Substitutions in a nanobody against an HTH cro/C1-type domain protein

Our target is a bacterial HTH cro/C1-type domain-containing protein, with this sequence: MKDLNVAIDINKGMLGVINDMNELNFVDGIKTLNKLYGVTLKALARHTGINYSTLRCMCNTEDKCISNANCREAIQNLKVIYISK

The starting nanobody, numbered sequentially along its chain rather than by an antibody scheme, is: QVQLQESGGGLVMTGGSLRLSCAVSGRAEFVLLAAWFRQAPGKEREFVSGMNLYGDSTYSADSVKDRFTISRDKTKNTVYLQMNSLKPEDTAVYYCAARLLLSDRRIRSPSLYSYWGQGTQVTVSS

Predicted starting complex, target first:
């Protein structure tokens, strides 16, 4: 469903993704935020604390490239930025 | 975030047909992947058929691919499973499952899906 022509609240969609993210689906979550909801990899690097090159590597190779603990911290950072607002 | 309600199960004779429905509510417009799984008594939940809703691609287990068809109605936010030529081994509880994240692979694993319905019983008698 890349066709978002219906009245879709982009923020609501992003919150849904972030709420569903965990260390097992981390790469899928990053790709969804980037490719479907338009969050740039540079913005994701800023918000998660993960280097831009590492995020690019994740998206290109499907490998997480970081520890589960680092994934959980990155997800918490995203929640603080997007959910607590 | 997403609620799923299955319907359409029941008792049917071998060779018969059923159509299962999965009504999707809540954040239904954000569902990217939907699937049907089934679980027979004493067995693990197994993949039946799935659909990539952003690209309309469908996937089915080899055992059902020529008999079962997954489809959806965007206007009703409903996913269907058309089951034809039913056999006793198709007897199981059928579950609808949904996912809000993109996925390139592993759509056949139950662990990929965050949202599940309560299930609907299908019984195929001789």

Every structure and every change in binding here is computed, and none is measured.

We begin with Y115W in the nanobody's CDR3, where Tyr115 lies against the target's Asp20 and hydrogen bonds to it. It seems that Y115W, placed in the parent sequence, is strongly unfavorable to predicted binding. The mutant has no reliable docked position. Tryptophan is larger and lacks the hydroxyl, so it probably cannot reproduce tyrosine's fit with the carboxylate.

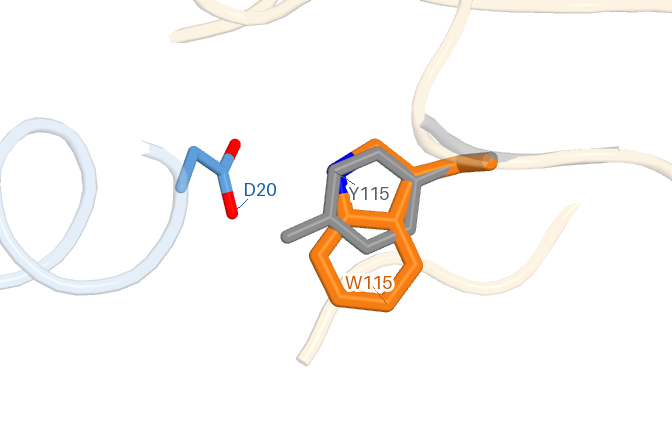
Y115W, laid onto the parent's pose near the target's Asp20, with the old side chain gray, the new one orange and target residues blue. The close-ups each come from a single predicted structure, whose polar contacts are dashed; the discussion ignores those that don't recur across predictions.

Next is L100Y, also in CDR3, where Leu100 rests on the target's Gly16. Following this substitution, the modelled complex shows greatly impaired binding. The nanobody can no longer be placed with confidence. Glycine lets a neighbor come close to the helix backbone, and a tyrosine ring may be too big for that approach.

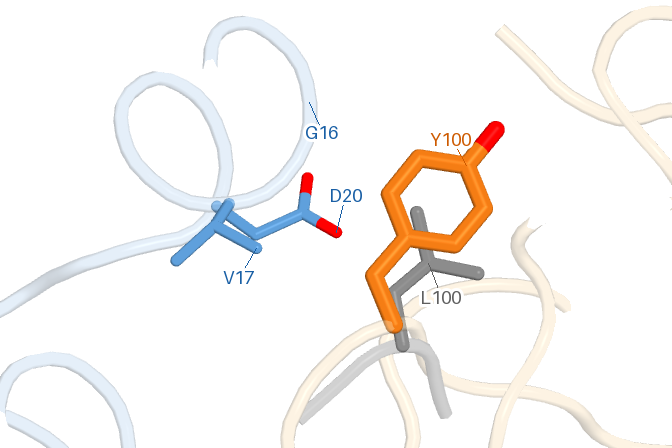
L100Y with the target's Gly16, Val17 and Asp20.

Now take L32P, L112I and Y115F together. Leu32 in CDR1 touches the target's Leu36, Leu112 in CDR3 has no steady partner, and Tyr115 bonds to Asp20. Honestly, this mutant looks like a big step backward in the prediction. No dependable complex emerges. Losing the tyrosine hydroxyl is a plausible cause, but we cannot separate the three substitutions.

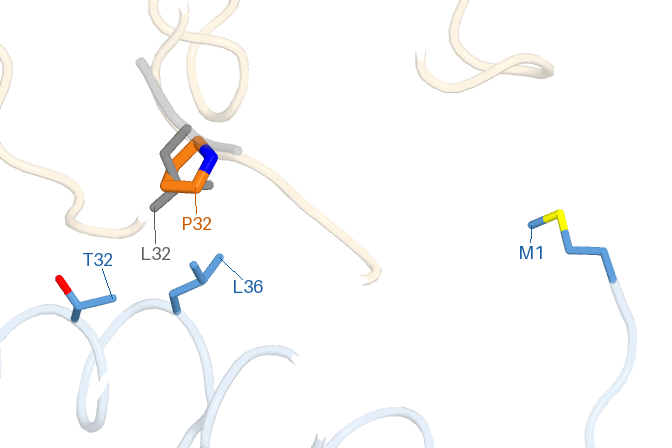
L32P with the target's Met1, Thr32 and Leu36.

We turn to R99L and L102V in CDR3. Arg99 forms a salt bridge with the target's Asp28, while Leu102 leans on the target's Thr32 and hydrogen bonds to it through the backbone. For this pair, predicted binding worsens. The pose is uncertain, so we have no new contacts to read. The lost charge or the shorter, beta-branched valine could be responsible, and we keep neither.

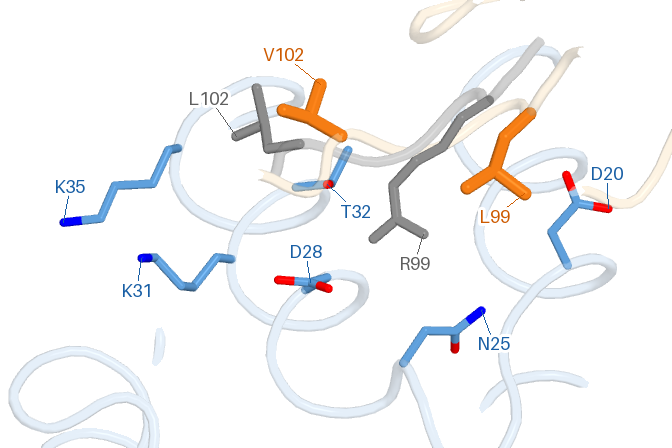
L102V and R99L with the target's Asp20, Asn25, Asp28, Lys31, Thr32 and Lys35.

Consider I107L, at a CDR3 position with no lasting hold on the target. It seems that this substitution is favorable to predicted binding, and the mutant becomes our parent sequence. Leu107 makes no steady contact either, so the contacts do not explain the gain. Perhaps moving the branch away from the backbone helps the loop settle.

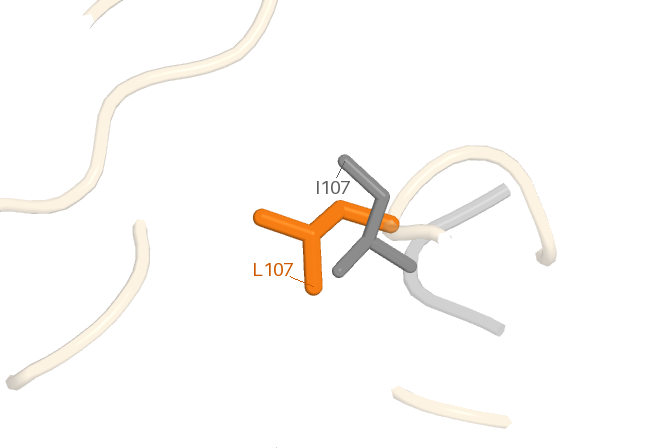
I107L, with no target residue near enough to be drawn.

Then come R99K and D104E, both in CDR3 and both preserving charge. Arg99 pairs with the target's Asp28, and Asp104 pairs with the target's Lys31 while sitting near the like-charged Glu62. Following these substitutions, the computed complex shows severely impaired binding. No trustworthy pose is found. Keeping the charges is evidently not enough, and side-chain length or shape may matter at one or both sites.

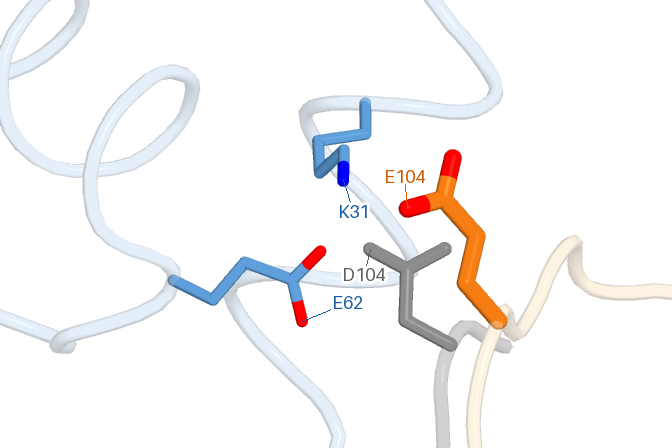
D104E with the target's Lys31 and Glu62.

The next mutant combines L101A and D104N. Leu101 in CDR3 nestles among the target's Val17, Asn25, Asp28 and Gly29, and Asp104 has its salt bridge to Lys31. Honestly, the prediction looks like a major step backward. The model cannot settle on a complex. Alanine would leave much of leucine's niche empty and asparagine would remove the charge, so either could contribute.

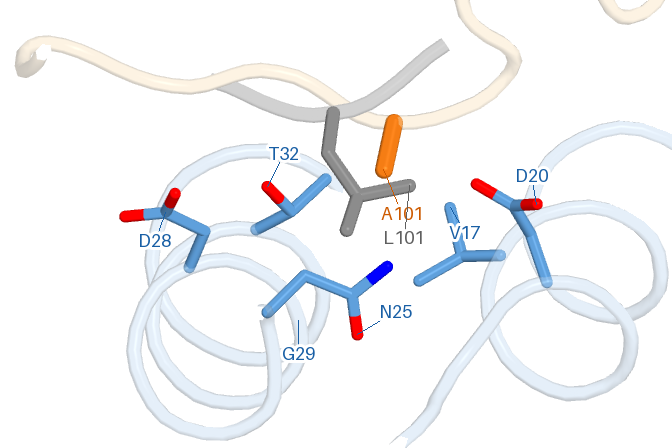
L101A with the target's Val17, Asp20, Asn25, Asp28, Gly29 and Thr32.

Now L32P returns, this time with Y54V in CDR2. Leu32 rests against the target's Leu36, which Tyr54 only grazes. Here predicted binding improves, and both substitutions join the parent sequence. Pro32 keeps the Leu36 contact, and Val54 still just brushes it. Meanwhile the nanobody's Arg27 loses its hydrogen bond to the target's Lys12 backbone, and its Phe30 leaves Lys12 and Gly13. Those CDR1 contacts appear dispensable, though the gain has no clear explanation. Since proline is tolerated here, the earlier triple mutant more likely suffered from L112I or Y115F.

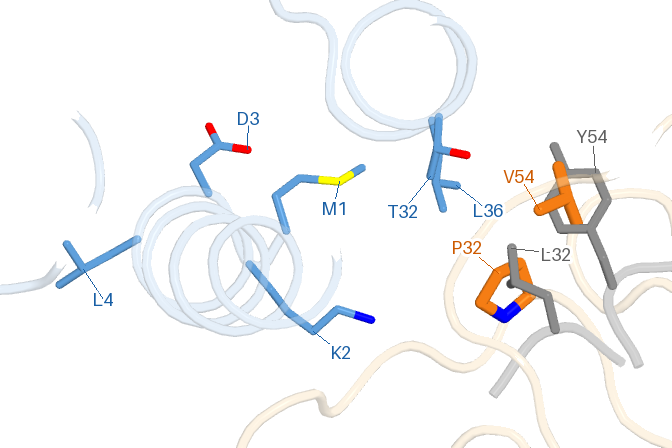
L32P and Y54V with the target's Met1, Lys2, Asp3, Leu4, Thr32 and Leu36.

Next we have P32A with L101F. Pro32 touches the target's Leu36, and Leu101 occupies its niche between Val17 and Gly29. It seems that the pair is very unfavorable to predicted binding. The docking becomes unreliable. A rigid phenyl ring may fit the niche poorly, although this mutant alone cannot clear the alanine.

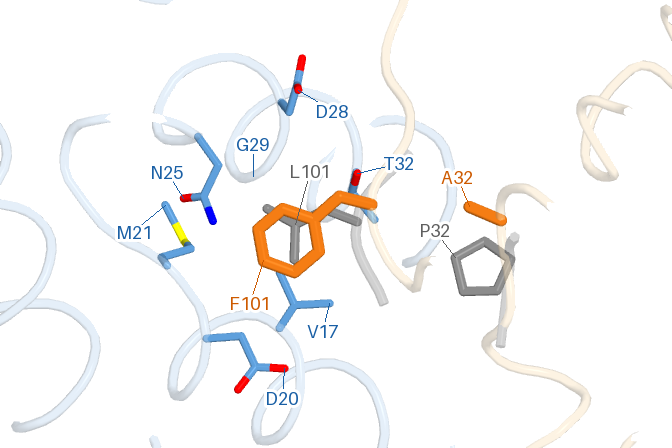
L101F and P32A with the target's Val17, Asp20, Met21, Asn25, Asp28, Gly29 and Thr32.

Take G55D and R99S. Gly55 in CDR2 has no steady partner, and Arg99 still bridges to the target's Asp28. Following these substitutions, the modelled complex shows improved binding, and we carry both forward. Neither new residue holds on to the target. Instead, the nanobody's Ser103 now lies against Asp28 and hydrogen bonds to it, and its Arg105 regains contact with the target's Glu62, while Leu102 keeps only its backbone bond to Thr32. The small serine may let CDR3 rearrange around Asp28, though Asp55 could also contribute. Either way, the Arg99 salt bridge is not essential.

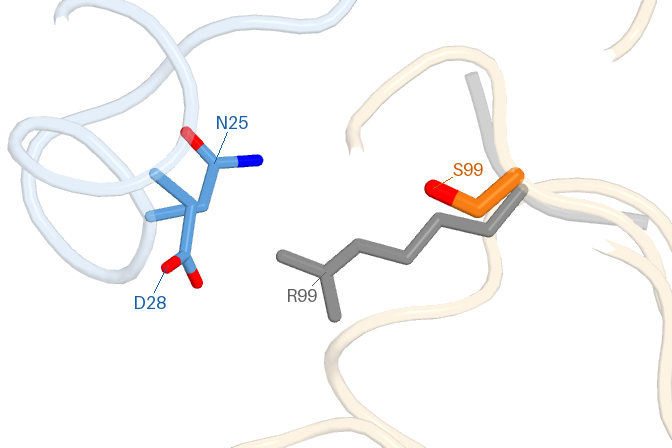
R99S with the target's Asn25 and Asp28.

Here is D104P on its own, replacing the aspartate that pairs with the target's Lys31 near Glu62. Honestly, this mutant looks like a step backward for predicted binding. Pro104 has no steady contact, and Leu101 slips off the target's Gly29. The nanobody's Arg106 also trades the target's Asn25 for Asp28. Proline probably distorts the loop as well as removing the salt bridge.

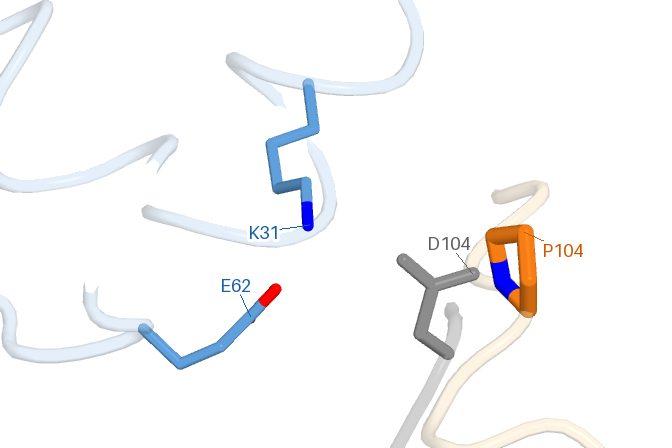
D104P with the target's Lys31 and Glu62.

We move to L101D and L102W. Leu101 fills its usual niche, and Leu102 makes its backbone bond to the target's Thr32. For this mutant, predicted binding worsens sharply. The pose shifts, leaving Asp101 only skimming the target's Val17, Thr32 and Leu36. Trp102 keeps the backbone bond and spreads over Lys31, Thr32, Lys35 and Leu36. The nanobody's Phe30 picks up the target's Ile10 and Tyr37, and Leu100 bonds to Tyr37 through its backbone. But Leu100 leaves Gly16, Ser103 no longer rests on Asp28, and Arg106 leaves Asn25. A carboxylate is probably unwelcome in a niche bordered by Asp28, and the new contacts apparently cannot compensate.

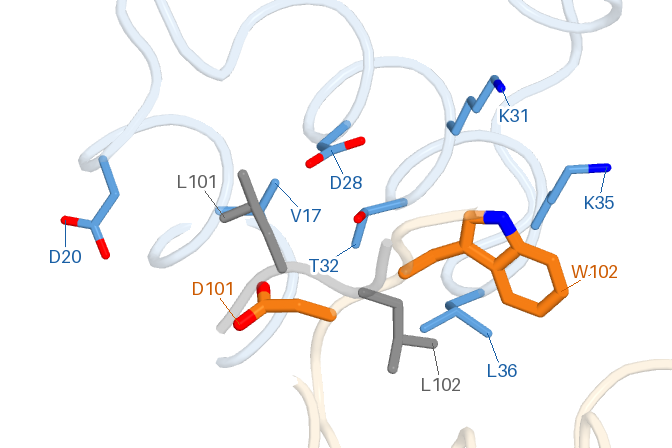
L102W and L101D with the target's Val17, Asp20, Asp28, Lys31, Thr32, Lys35 and Leu36.

Now consider D104E, R105S and Y115L, whose original residues meet the target's Lys31, Glu62 and Asp20, respectively. It seems that this combination is unfavorable to predicted binding. Glu104 and Leu115 find no steady partners, and Leu101 loses Gly29. Ser105 does hydrogen bond to Glu62, and the nanobody's Ser114 to Asp20. These small polar groups may be poor replacements for what is lost, though no single substitution can be blamed.

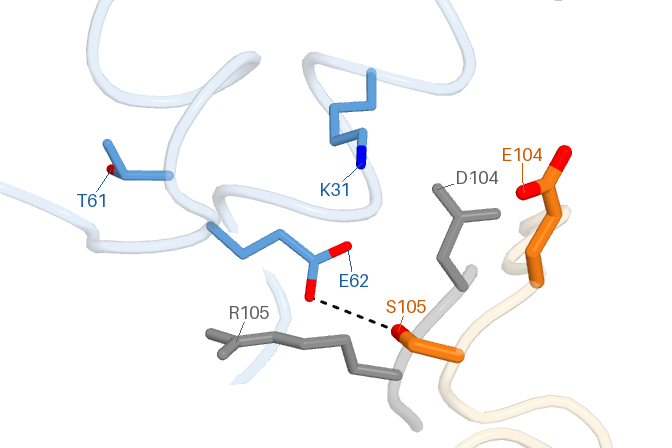
R105S and D104E with the target's Lys31, Thr61 and Glu62.

The next mutant carries D56G in CDR2, with S109L and L112F in CDR3. Asp56 and Ser109 make no steady contact, while Leu112 by now rests on the target's Asp28. Following these substitutions, the computed complex shows improved binding, and all three enter the parent sequence. Phe112 stays on Asp28, and Gly56 and Leu109 remain without partners. Asp104 loses its salt bridge to Lys31, but also escapes the like charge of Glu62. That relief, or the broader ring at position 112, may help, but we cannot assign the credit.

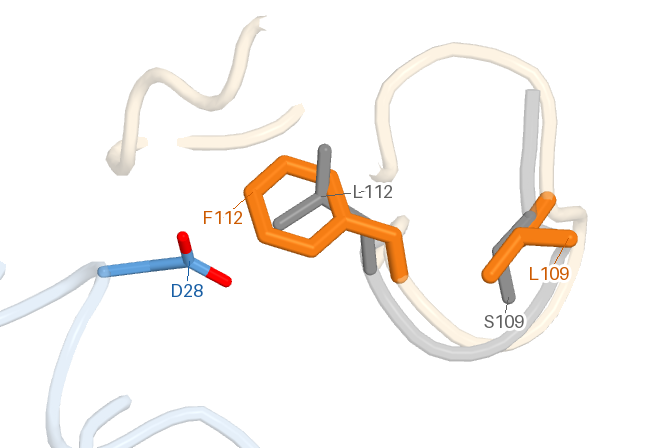
L112F and S109L with the target's Asp28.

Then we have L101E and S103I. Leu101 sits in its niche, and Ser103 hydrogen bonds to the target's Asp28. Honestly, this mutant looks like a large step backward in the model. It yields no convincing pose. Glutamate would bring negative charge close to Asp28, and isoleucine has no hydroxyl to offer it, so both plausibly hurt.

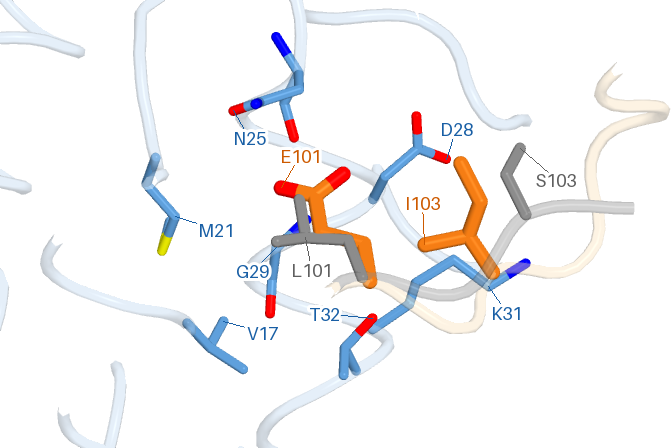
L101E and S103I, laid onto the parent's pose, with the target's Val17, Met21, Asn25, Asp28, Gly29, Lys31 and Thr32.

Now look at P32A alone, where Pro32 touches the target's Leu36. Predicted binding holds about level, and the parent sequence keeps its proline. Ala32 makes only a glancing contact, while the nanobody's Leu102 now reaches Leu36 and may compensate. This suggests that L101F caused the earlier loss alongside P32A, although the parent has changed since then.

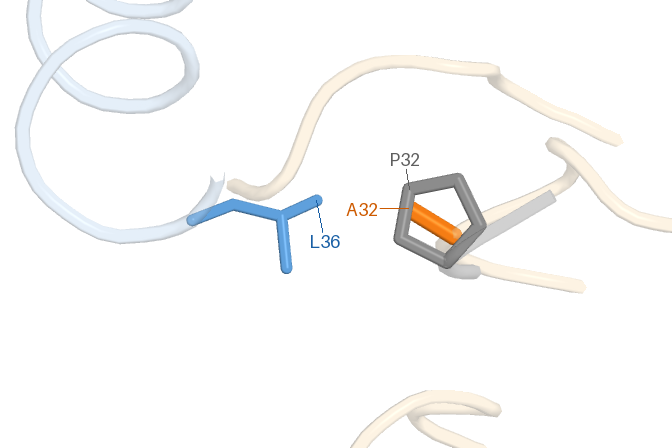
P32A with the target's Leu36.

The best design overall carries L32P, Y54V, G55D, D56G, R99S, I107L, S109L and L112F. It is predicted to bind far better than the start, with a confidently modelled interface. Its sequence is: QVQLQESGGGLVMTGGSLRLSCAVSGRAEFVPLAAWFRQAPGKEREFVSGMNLVDGSTYSADSVKDRFTISRDKTKNTVYLQMNSLKPEDTAVYYCAASLLLSDRRLRLPSFYSYWGQGTQVTVSS

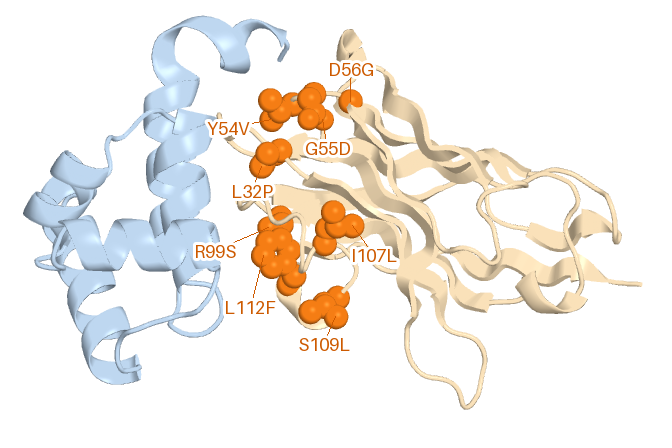
The whole final complex, with the target pale blue, the nanobody pale orange and side chains that differ from the start as orange spheres.

So what does this target want? The predictions favor an interface carried by CDR3, with medium-sized aliphatic side chains at its center: Leu100 on the target's Gly16, and Leu101 among Val17, Asn25, Asp28 and Gly29. Next to them, Leu102 bonds to Thr32 through its backbone. Around that center, they favor partners for the target's acidic residues. Tyr115 hydrogen bonds to Asp20, and Arg105 forms a salt bridge with Glu62. Asp28 receives a hydrogen bond from Ser103, a salt bridge from Arg106 and cover from Phe112. At the edge, the nanobody's Pro32 and Val54 offer small nonpolar surfaces to the target's Leu36, and alanine serves about as well at position 32.

The predictions argue against a bulky ring at position 100 and against replacing Tyr115. Every mutant with a smaller, aromatic or acidic residue at 101 also fares much worse, although each carries a second substitution. Aspartate remains the preferred residue at 104 even though its salt bridge is dispensable, so its role may lie in shaping the loop. The model favors keeping this core intact and varying the positions around it.